Substitutions in a minibinder against a DUF1905 domain-containing protein

The target was a DUF1905 domain-containing protein from Nocardiaceae.

Target sequence: MLLSQAKFPPAAYRRCEAIVSDRIRFDGVLEPLTWGKNTYTIIRVPPRLVEAAELWPTRRIDGSIDGLRLNLGLNKADSTVLSGSFVYIGAGLQRRLGVAAGDLVSCEFEPADPDLVPVPEDLARAMEDASCTTVWERKGASDRRRLLMPIDNAARPQTRAERITRLVSSLIESEQTEG

Starting minibinder, 94 residues: MKKLSRLTLALILAQVLEEAAGQRLMDRFDDEGLRRVRAIFREAKREINRGITREEIVENIFERIEEFSDEEQESVIEILFLFQERVEEVRAAQ

Predicted structure:
């Protein structure tokens, strides 16, 4: 566990990460993987990215597919079924990407830092405007990821804005009752 | 190709659940979600002990997670991939 691993302020990290990229870019093909009675949709991952990610205990990657920001786990099948590693592209993710098996997508990924939880710029601005960024930063990475899920999953801008407002309000209320 | 004993499969499942926690696969669950996932894998262990095939156990898990969020389903499926990987490693070592 790397609790003290380099933790940037959320705003600074967001800006730095957008400018500097060590990410590996590749064309991903959505393909079927039949394993037992089930068929999964997967994208094979280049060995260079797999080797880098396997230096971390979680073996997860952070990046994007066609501009959609994602954190995905690396998986392996029996070598007689598939050699190499892949990421699973579930039905929900296929809908968000507008893709299906057979399609080609643009992938850009790097190994995931398990303690790094990128904050969308609109939420970061809302937290800064409300002076509650410190409350957010004191939460654990798992809690922060759970709180971001509804915001990331909002389909419409109005819904997203409402969920950001609700999260910020809850952070303010927490600070006022506990200090 | 040798089949694994029920005891061995149950031990692999227990190990996989510990590995999943260490791999942050449980980060996608709130407290109620965690209880539901633990119940799913407790039932899978009971099914192993009753001799239900691994393939049928996987199908049963898919049915039980149909109402989970997309992220929760993804995490359970990743745990299943890890389980199958560990089963094949043990089979290959025999």
């Amino acid at each position: 566990m790397l609790l003290s691993q380099a933790k940037f302020p959320p705003a600074a990290y967001r800006r730095c990460e957008a400018i500097v990229s060590d990410r590996i870019r590749f064309d991903g093909v959505l393909e079927p993987l039949t394993w037992g009675k089930n068929t999964y949709t997967i994208i094979r991952v280049p060995p260079r990215l797999v080797e880098a990610a396997e230096l971390w205990p979680t073996r997860r990657i952070d990046g994007s597919i066609d501009g959609l920001r994602l954190n995905l786990g690396l998986n392996k099948a029996d070598s007689t079924v598939l050699s190499g590693s892949f990421v699973y592209i579930g039905a929900g993710l296929q809908r968000r990407l507008g893709v299906a098996a057979g399609d080609l997508v643009s992938c850009e990924f790097e190994p995931a830092d398990p303690d790094l939880v990128p904050v969308p710029e609109d939420l970061a601005r809302a937290m800064e405007d409300a002076s509650c960024t410190t409350v957010w930063e004191r939460k654990g990475a798992s809690d922060r990821r759970r709180l971001l899920m509804p915001i990331d999953n909002a389909a419409r801008p109005q819904t997203r804005a409402e969920r950001i407002t609700r999260l910020v309000s809850s952070l303010i209320e927490s600070e006022q009752t506990e200090g | 190709m040798k089949k694994l004993s029920r005891l061995t499969l149950a031990l692999i499942l227990a190990q996989v659940l510990e590995e999943a926690a260490g791999q942050r696969l449980m980060d996608r669950f709130d407290d109620e979600g965690l209880r539901r996932v633990r119940a799913i894998f407790r039932e899978a262990k009971r099914e192993i002990n009753r001799g239900i095939t691994r393939e049928e156990i996987v199908e049963n898990i898919f049915e039980r997670i149909e109402e989970f969020s997309d992220e929760e389903q993804e995490s359970v499926i990743e745990i299943l991939f890890l389980f199958q990987e560990r089963v094949e490693e043990v089979r290959a070592a025999q």

All structures and effects described here were computationally predicted, not measured.

The first variant changed the binder's Arg28 to Asp, in helix 2, and Phe29 to Glu, in the following loop. It was predicted to weaken binding greatly. Arg28 had sat near the target's like-charged Arg60, and Phe29 had grazed the target's Arg146. Acids might seem to suit these neighbors, but the variant had no reliable placement on the target, and neither substitution could be singled out.

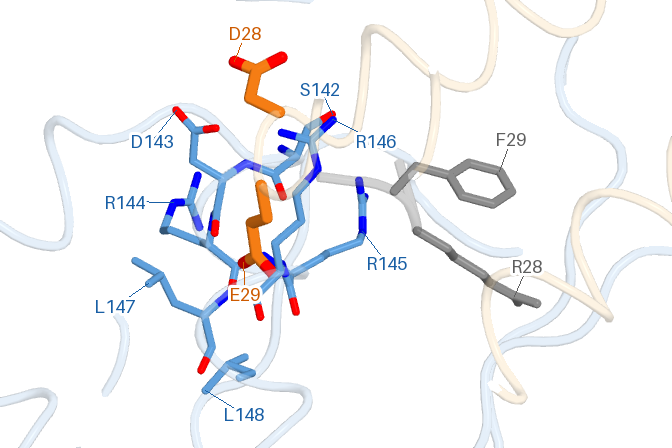
Arg28 to Asp and Phe29 to Glu near target residues Ser142 to Leu148, with old side chains gray, new ones orange and the target blue. Dashes in these pictures mark polar contacts in a single prediction; the text follows the consensus of the predictions, so the two can differ.

Glu59 to Lys, in helix 4, was predicted to weaken binding sharply. Glu59 had lightly touched the target's Lys37, and the variant could not be docked with confidence. Putting a positive charge beside that lysine probably turned attraction into repulsion.

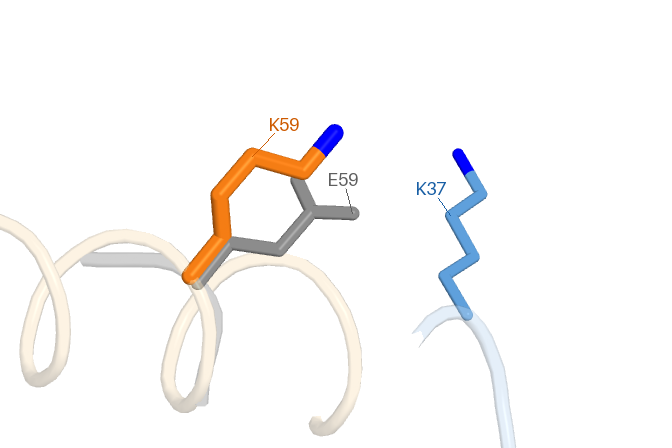
Glu59 to Lys beside the target's Lys37.

Glu88 to Trp, in helix 5, was predicted to strengthen binding substantially. Glu88 had pressed against Asp78 in a target loop, bringing two negative charges together. Tryptophan kept the contact with a broad, uncharged ring, which plausibly suited the spot better. Elsewhere, the binder's Arg24 came near the target's Arg60. This variant became the parent, the design on which further substitutions were made.

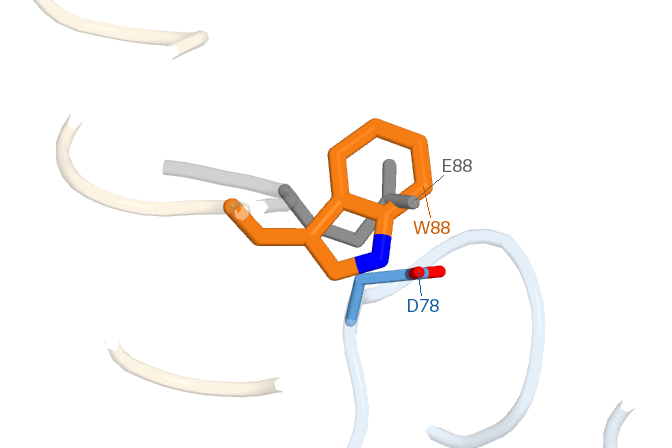
Glu88 to Trp beside the target's Asp78.

With Gln84 to Met, also in helix 5, predicted binding weakened greatly. Gln84 had rested against the target's Trp35. Methionine often sits well on aromatic rings, yet no dependable complex emerged. Glutamine's polar tip may have mattered, though its contacts did not show why.

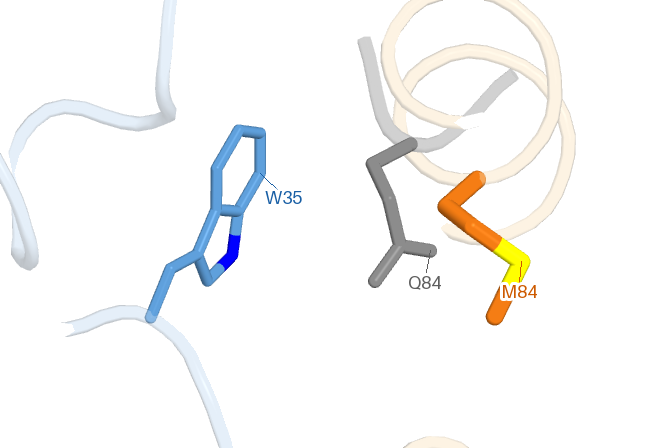
Gln84 to Met beside the target's Trp35.

Arg24 to Glu, in helix 2, was predicted to weaken binding severely. Arg24 had lain against the target's Arg60 and Arg145, so an acid looked like a natural match, but the variant's position was left uncertain. Arginines can stack their flat ends despite sharing a charge, and such packing may have been lost.

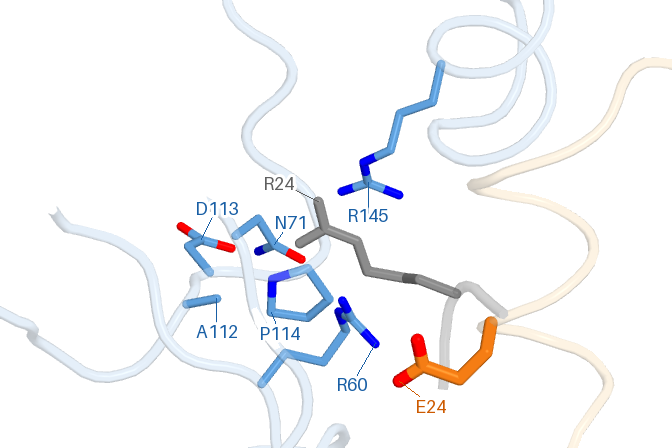
Arg24 to Glu, with the target's Arg60, Asn71 and Arg145.

The next variant paired Phe29 to Asn with Glu78 to Ala, in helix 5, and was predicted to weaken binding greatly. The backbone of Phe29 had hydrogen-bonded to the target's Arg146, whereas Asn29 held no lasting contact. Glu78 had formed a salt bridge with the target's Arg60, while alanine only brushed the target's Asn75. The binder shifted, gaining contacts through Val58, Phe62 and Glu74 but losing those from Gln23 to the target's Thr58, Arg59 and Arg60. Either substitution could have been responsible.

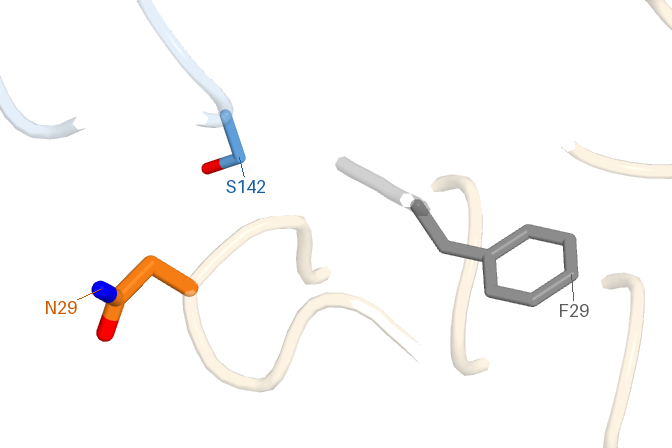
Phe29 to Asn, with the target's Ser142.

Arg28 to Ser left predicted binding about the same. Serine removed the positive charge near the target's Arg60 and made slight contact with the target's Met149. However, the binder's Asp27 and Asp31 lost their salt bridges to the target's Arg145 and Arg146, respectively, perhaps cancelling any benefit. The parent was kept.

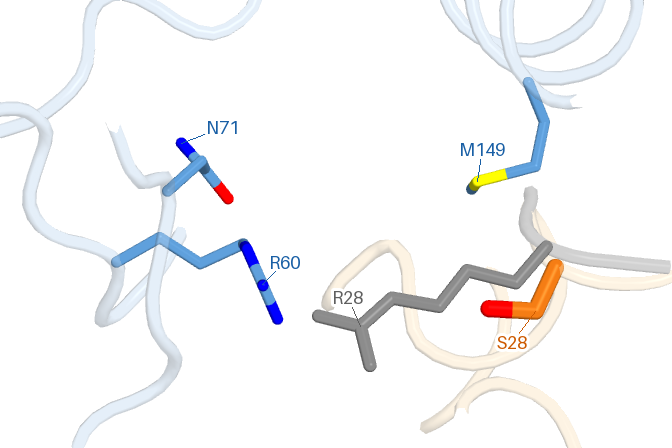
Arg28 to Ser, with the target's Arg60, Asn71 and Met149.

Changing Trp88 to Lys was predicted to weaken binding drastically. Lysine could in principle have paired with the target's Asp78, where tryptophan had rested, but no convincing arrangement was found. Since tryptophan outdid both an acid and a base here, its large ring probably offered more than relief from repulsion.

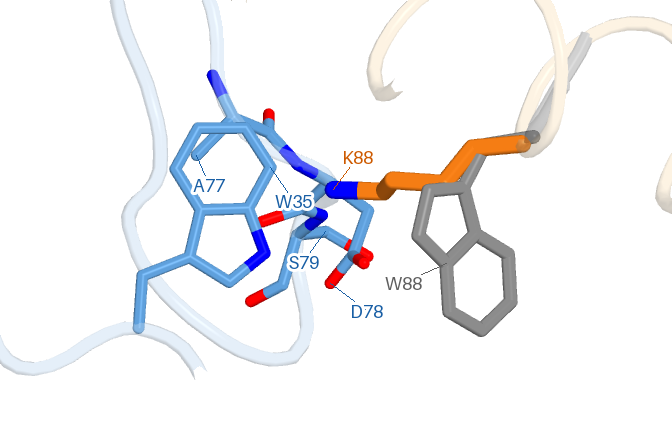
Trp88 to Lys, with the target's Trp35, Asp78 and Ser79.

Together, Arg28 to Met and Glu59 to Met were predicted to weaken binding greatly. They removed the like charge near the target's Arg60 and the opposite charge near the target's Lys37, and the complex could no longer be modelled reliably. The tolerance of Ser28 and the result with Lys59 cast suspicion on losing Glu59, though neither methionine was tested alone.

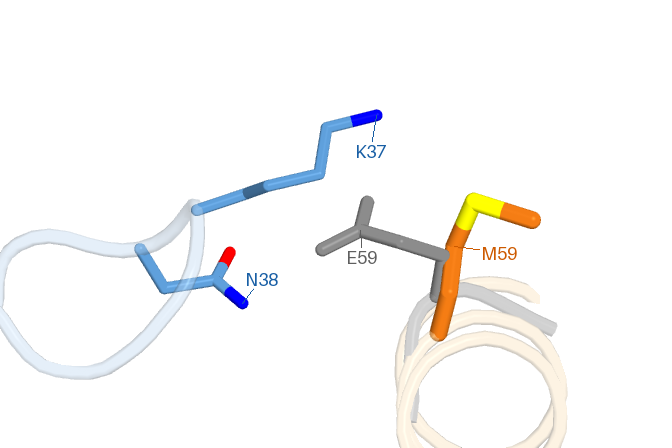
Glu59 to Met, with the target's Lys37 and Asn38.

A large weakening of binding was predicted for Asp27 to Phe, in helix 2. Asp27 had hydrogen-bonded to Ser142 and formed a salt bridge with Arg145, both on a target helix. Phenylalanine still leaned on that arginine but could make neither bond, suggesting that the site needed a polar partner. The binder's Gln23 also lost hydrogen bonds to the target's Arg59 and Arg60, and its Arg24 came away from that same Arg60.

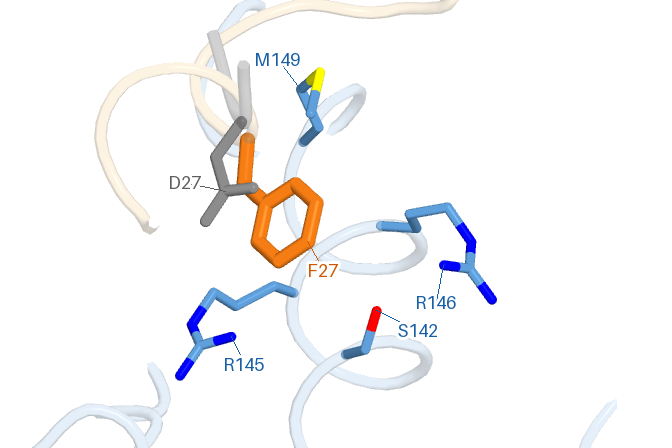
Asp27 to Phe, with the target's Ser142, Arg145 and Arg146.

Phe81 to Val with Glu85 to Arg, both in helix 5, was predicted to weaken binding sharply. Phe81 had nestled among the target's Trp35, Tyr40, Asn75, Phe86 and Tyr88, a mostly aromatic patch that valine would struggle to fill. Glu85 had formed a salt bridge with the target's Arg59 and touched its Lys76, both likely to repel arginine. The variant had no trustworthy placement, and either change might explain that.

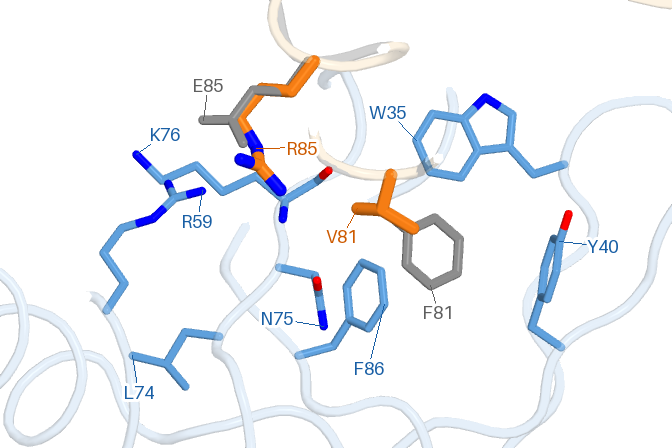
Phe81 to Val and Glu85 to Arg, with the target's Trp35, Tyr40, Arg59, Lys76 and Phe86.

Another variant combined Arg24 to Pro with Glu78 to Arg, and predicted binding weakened greatly. Both original residues had engaged the target's Arg60, Arg24 by packing and Glu78 by a salt bridge. No clear binding mode remained. Proline could have disrupted helix 2, and arginine at position 78 could have repelled its former partner.

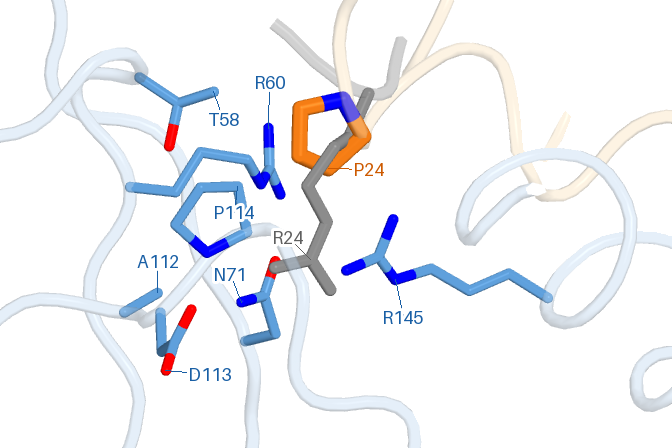
Arg24 to Pro, with the target's Thr58, Arg60 and Arg145.

Glu19 to Ser, in the loop before helix 2, together with Arg28 to Ser, was predicted to strengthen binding. Neither residue at position 19 touched the target consistently, and Ser28 again traded proximity to the target's Arg60 for a glancing contact with its Met149. The start of helix 2 sat differently: Ala20 met the target's Pro57, and Ala21 and Arg24 met its Thr58, while Gln23 gave up its contacts. Because Ser28 alone had been neutral, Ser19 probably helped indirectly, by itself or in combination. Both substitutions were carried into the new parent.

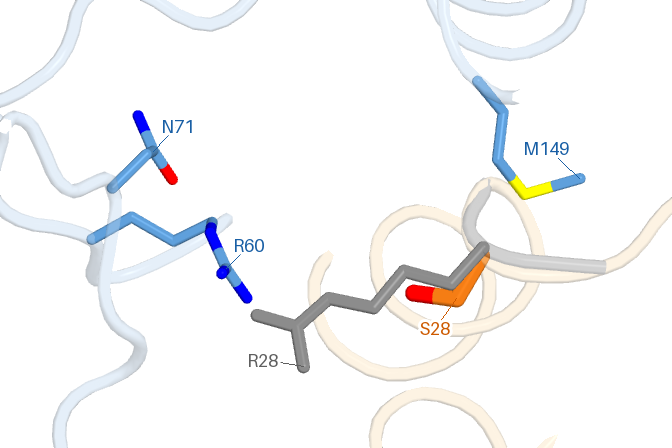
Arg28 to Ser, with the target's Arg60, Asn71 and Met149.

On this parent, Arg24 to Glu was predicted to weaken binding. Glutamate retained contact with the target's Thr58, Arg60 and Arg145, but made no salt bridge and lost arginine's hydrogen bond to the target's Asn71. The binder's Glu78 also lost a hydrogen bond to the target's Asn75. Arginine's reach and shape again seemed to outweigh its charge.

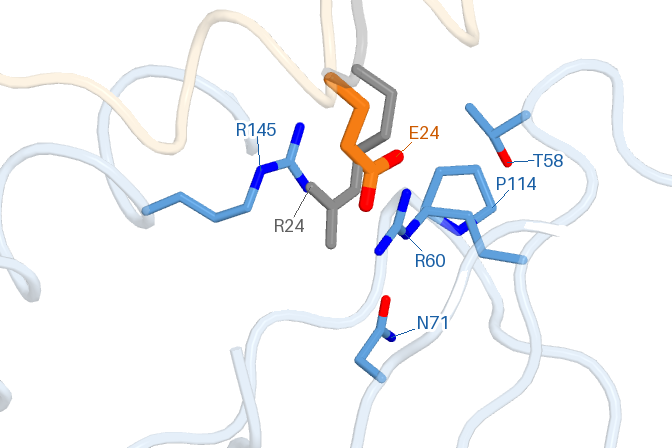
Arg24 to Glu, with the target's Thr58, Arg60, Asn71 and Arg145.

Ala21 to Lys, early in helix 2, was predicted to weaken binding greatly. Alanine had fitted against the target's Thr58, and with lysine the docking became uncertain. A long, positive side chain may have been too bulky there, or too near the target's Arg59.

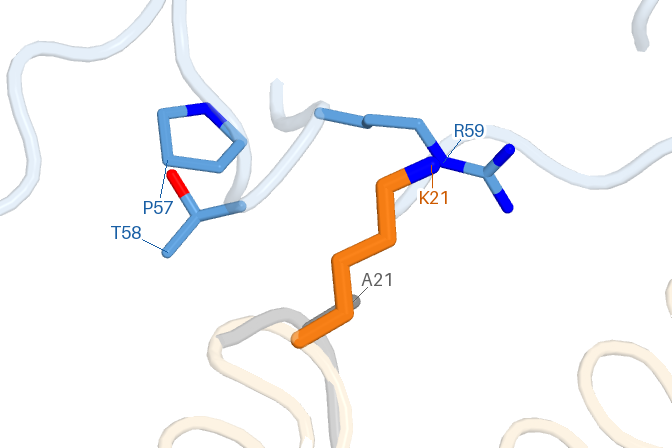
Ala21 to Lys, with the target's Pro57, Thr58 and Arg59.

For Arg24 to His combined with Ile77 to Phe, in helix 5, the prediction was much weaker binding. Histidine kept none of arginine's contacts. Ile77 had touched the target's Tyr40 and Tyr88, whereas phenylalanine met only the latter. The binder moved, and its Asp27, Phe62 and Glu74 lost interactions with the target's Arg146, Asn38 and Gly92, respectively. Shorter reach at position 24 or extra bulk at 77 could have caused this.

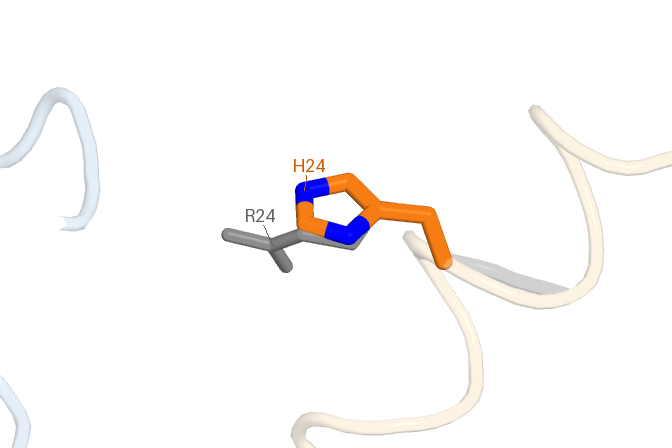
Arg24 to His, with no target residue near enough to be drawn.

Phe29 to Leu was predicted to weaken binding severely. Phe29 had only skimmed the target's Arg146 and Met149, yet the variant could not be placed confidently. Such light contacts did not explain the result, and the ring may instead have supported the binder's own loop.

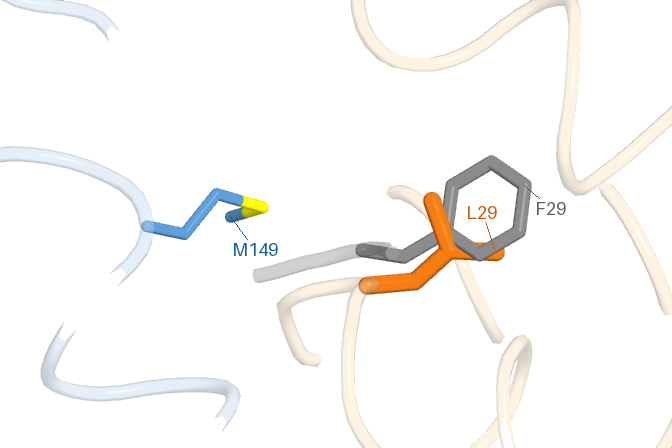
Phe29 to Leu beside the target's Met149.

The best design carried Glu19 to Ser, Arg28 to Ser and Glu88 to Trp. It had a confidently modelled interface and was predicted to bind much more strongly than the starting design.

Final sequence: MKKLSRLTLALILAQVLESAAGQRLMDSFDDEGLRRVRAIFREAKREINRGITREEIVENIFERIEEFSDEEQESVIEILFLFQERVWEVRAAQ

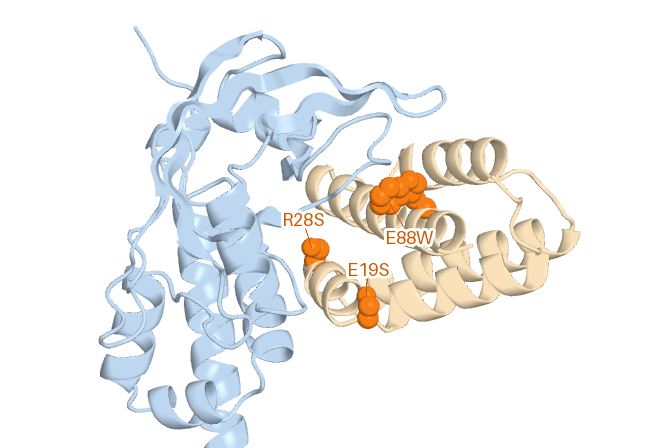
The final complex, with the target pale blue, the binder pale orange and the side chains that differ from the start as orange spheres.

For this target, the predictions favor a hydrophobic center ringed by polar contacts. In the best design, the binder's Phe81, Ile77 and Phe62 covered the aromatic face formed by the target's Trp35, Tyr40, Phe86 and Tyr88, with the binder's Gln84 alongside. Position 88 preferred tryptophan, which hydrogen-bonded to the target's Asp78 and touched its Ser79. Around the center, the binder's Asp27 paired with the target's Arg145 and Arg146, Glu59 with its Lys37, Asp70 with its Arg95, and Glu85 with its Arg59. The binder's Glu74 hydrogen-bonded to the backbone of the target's Gly92 and Leu93, and Glu78 to its Asn75. Several of these positions were never changed alone, so their roles rest mainly on the modelled contacts.

The predictions also favor small residues at binder positions 20 and 21, serines at 19 and 28 together, arginine at 24 and phenylalanine at 29. They argue against removing the acids at 27 and 59, lysine at 21, methionine at 84, and matching charges by proximity alone: Glu24 and Lys88 both looked complementary, and both were predicted to weaken binding.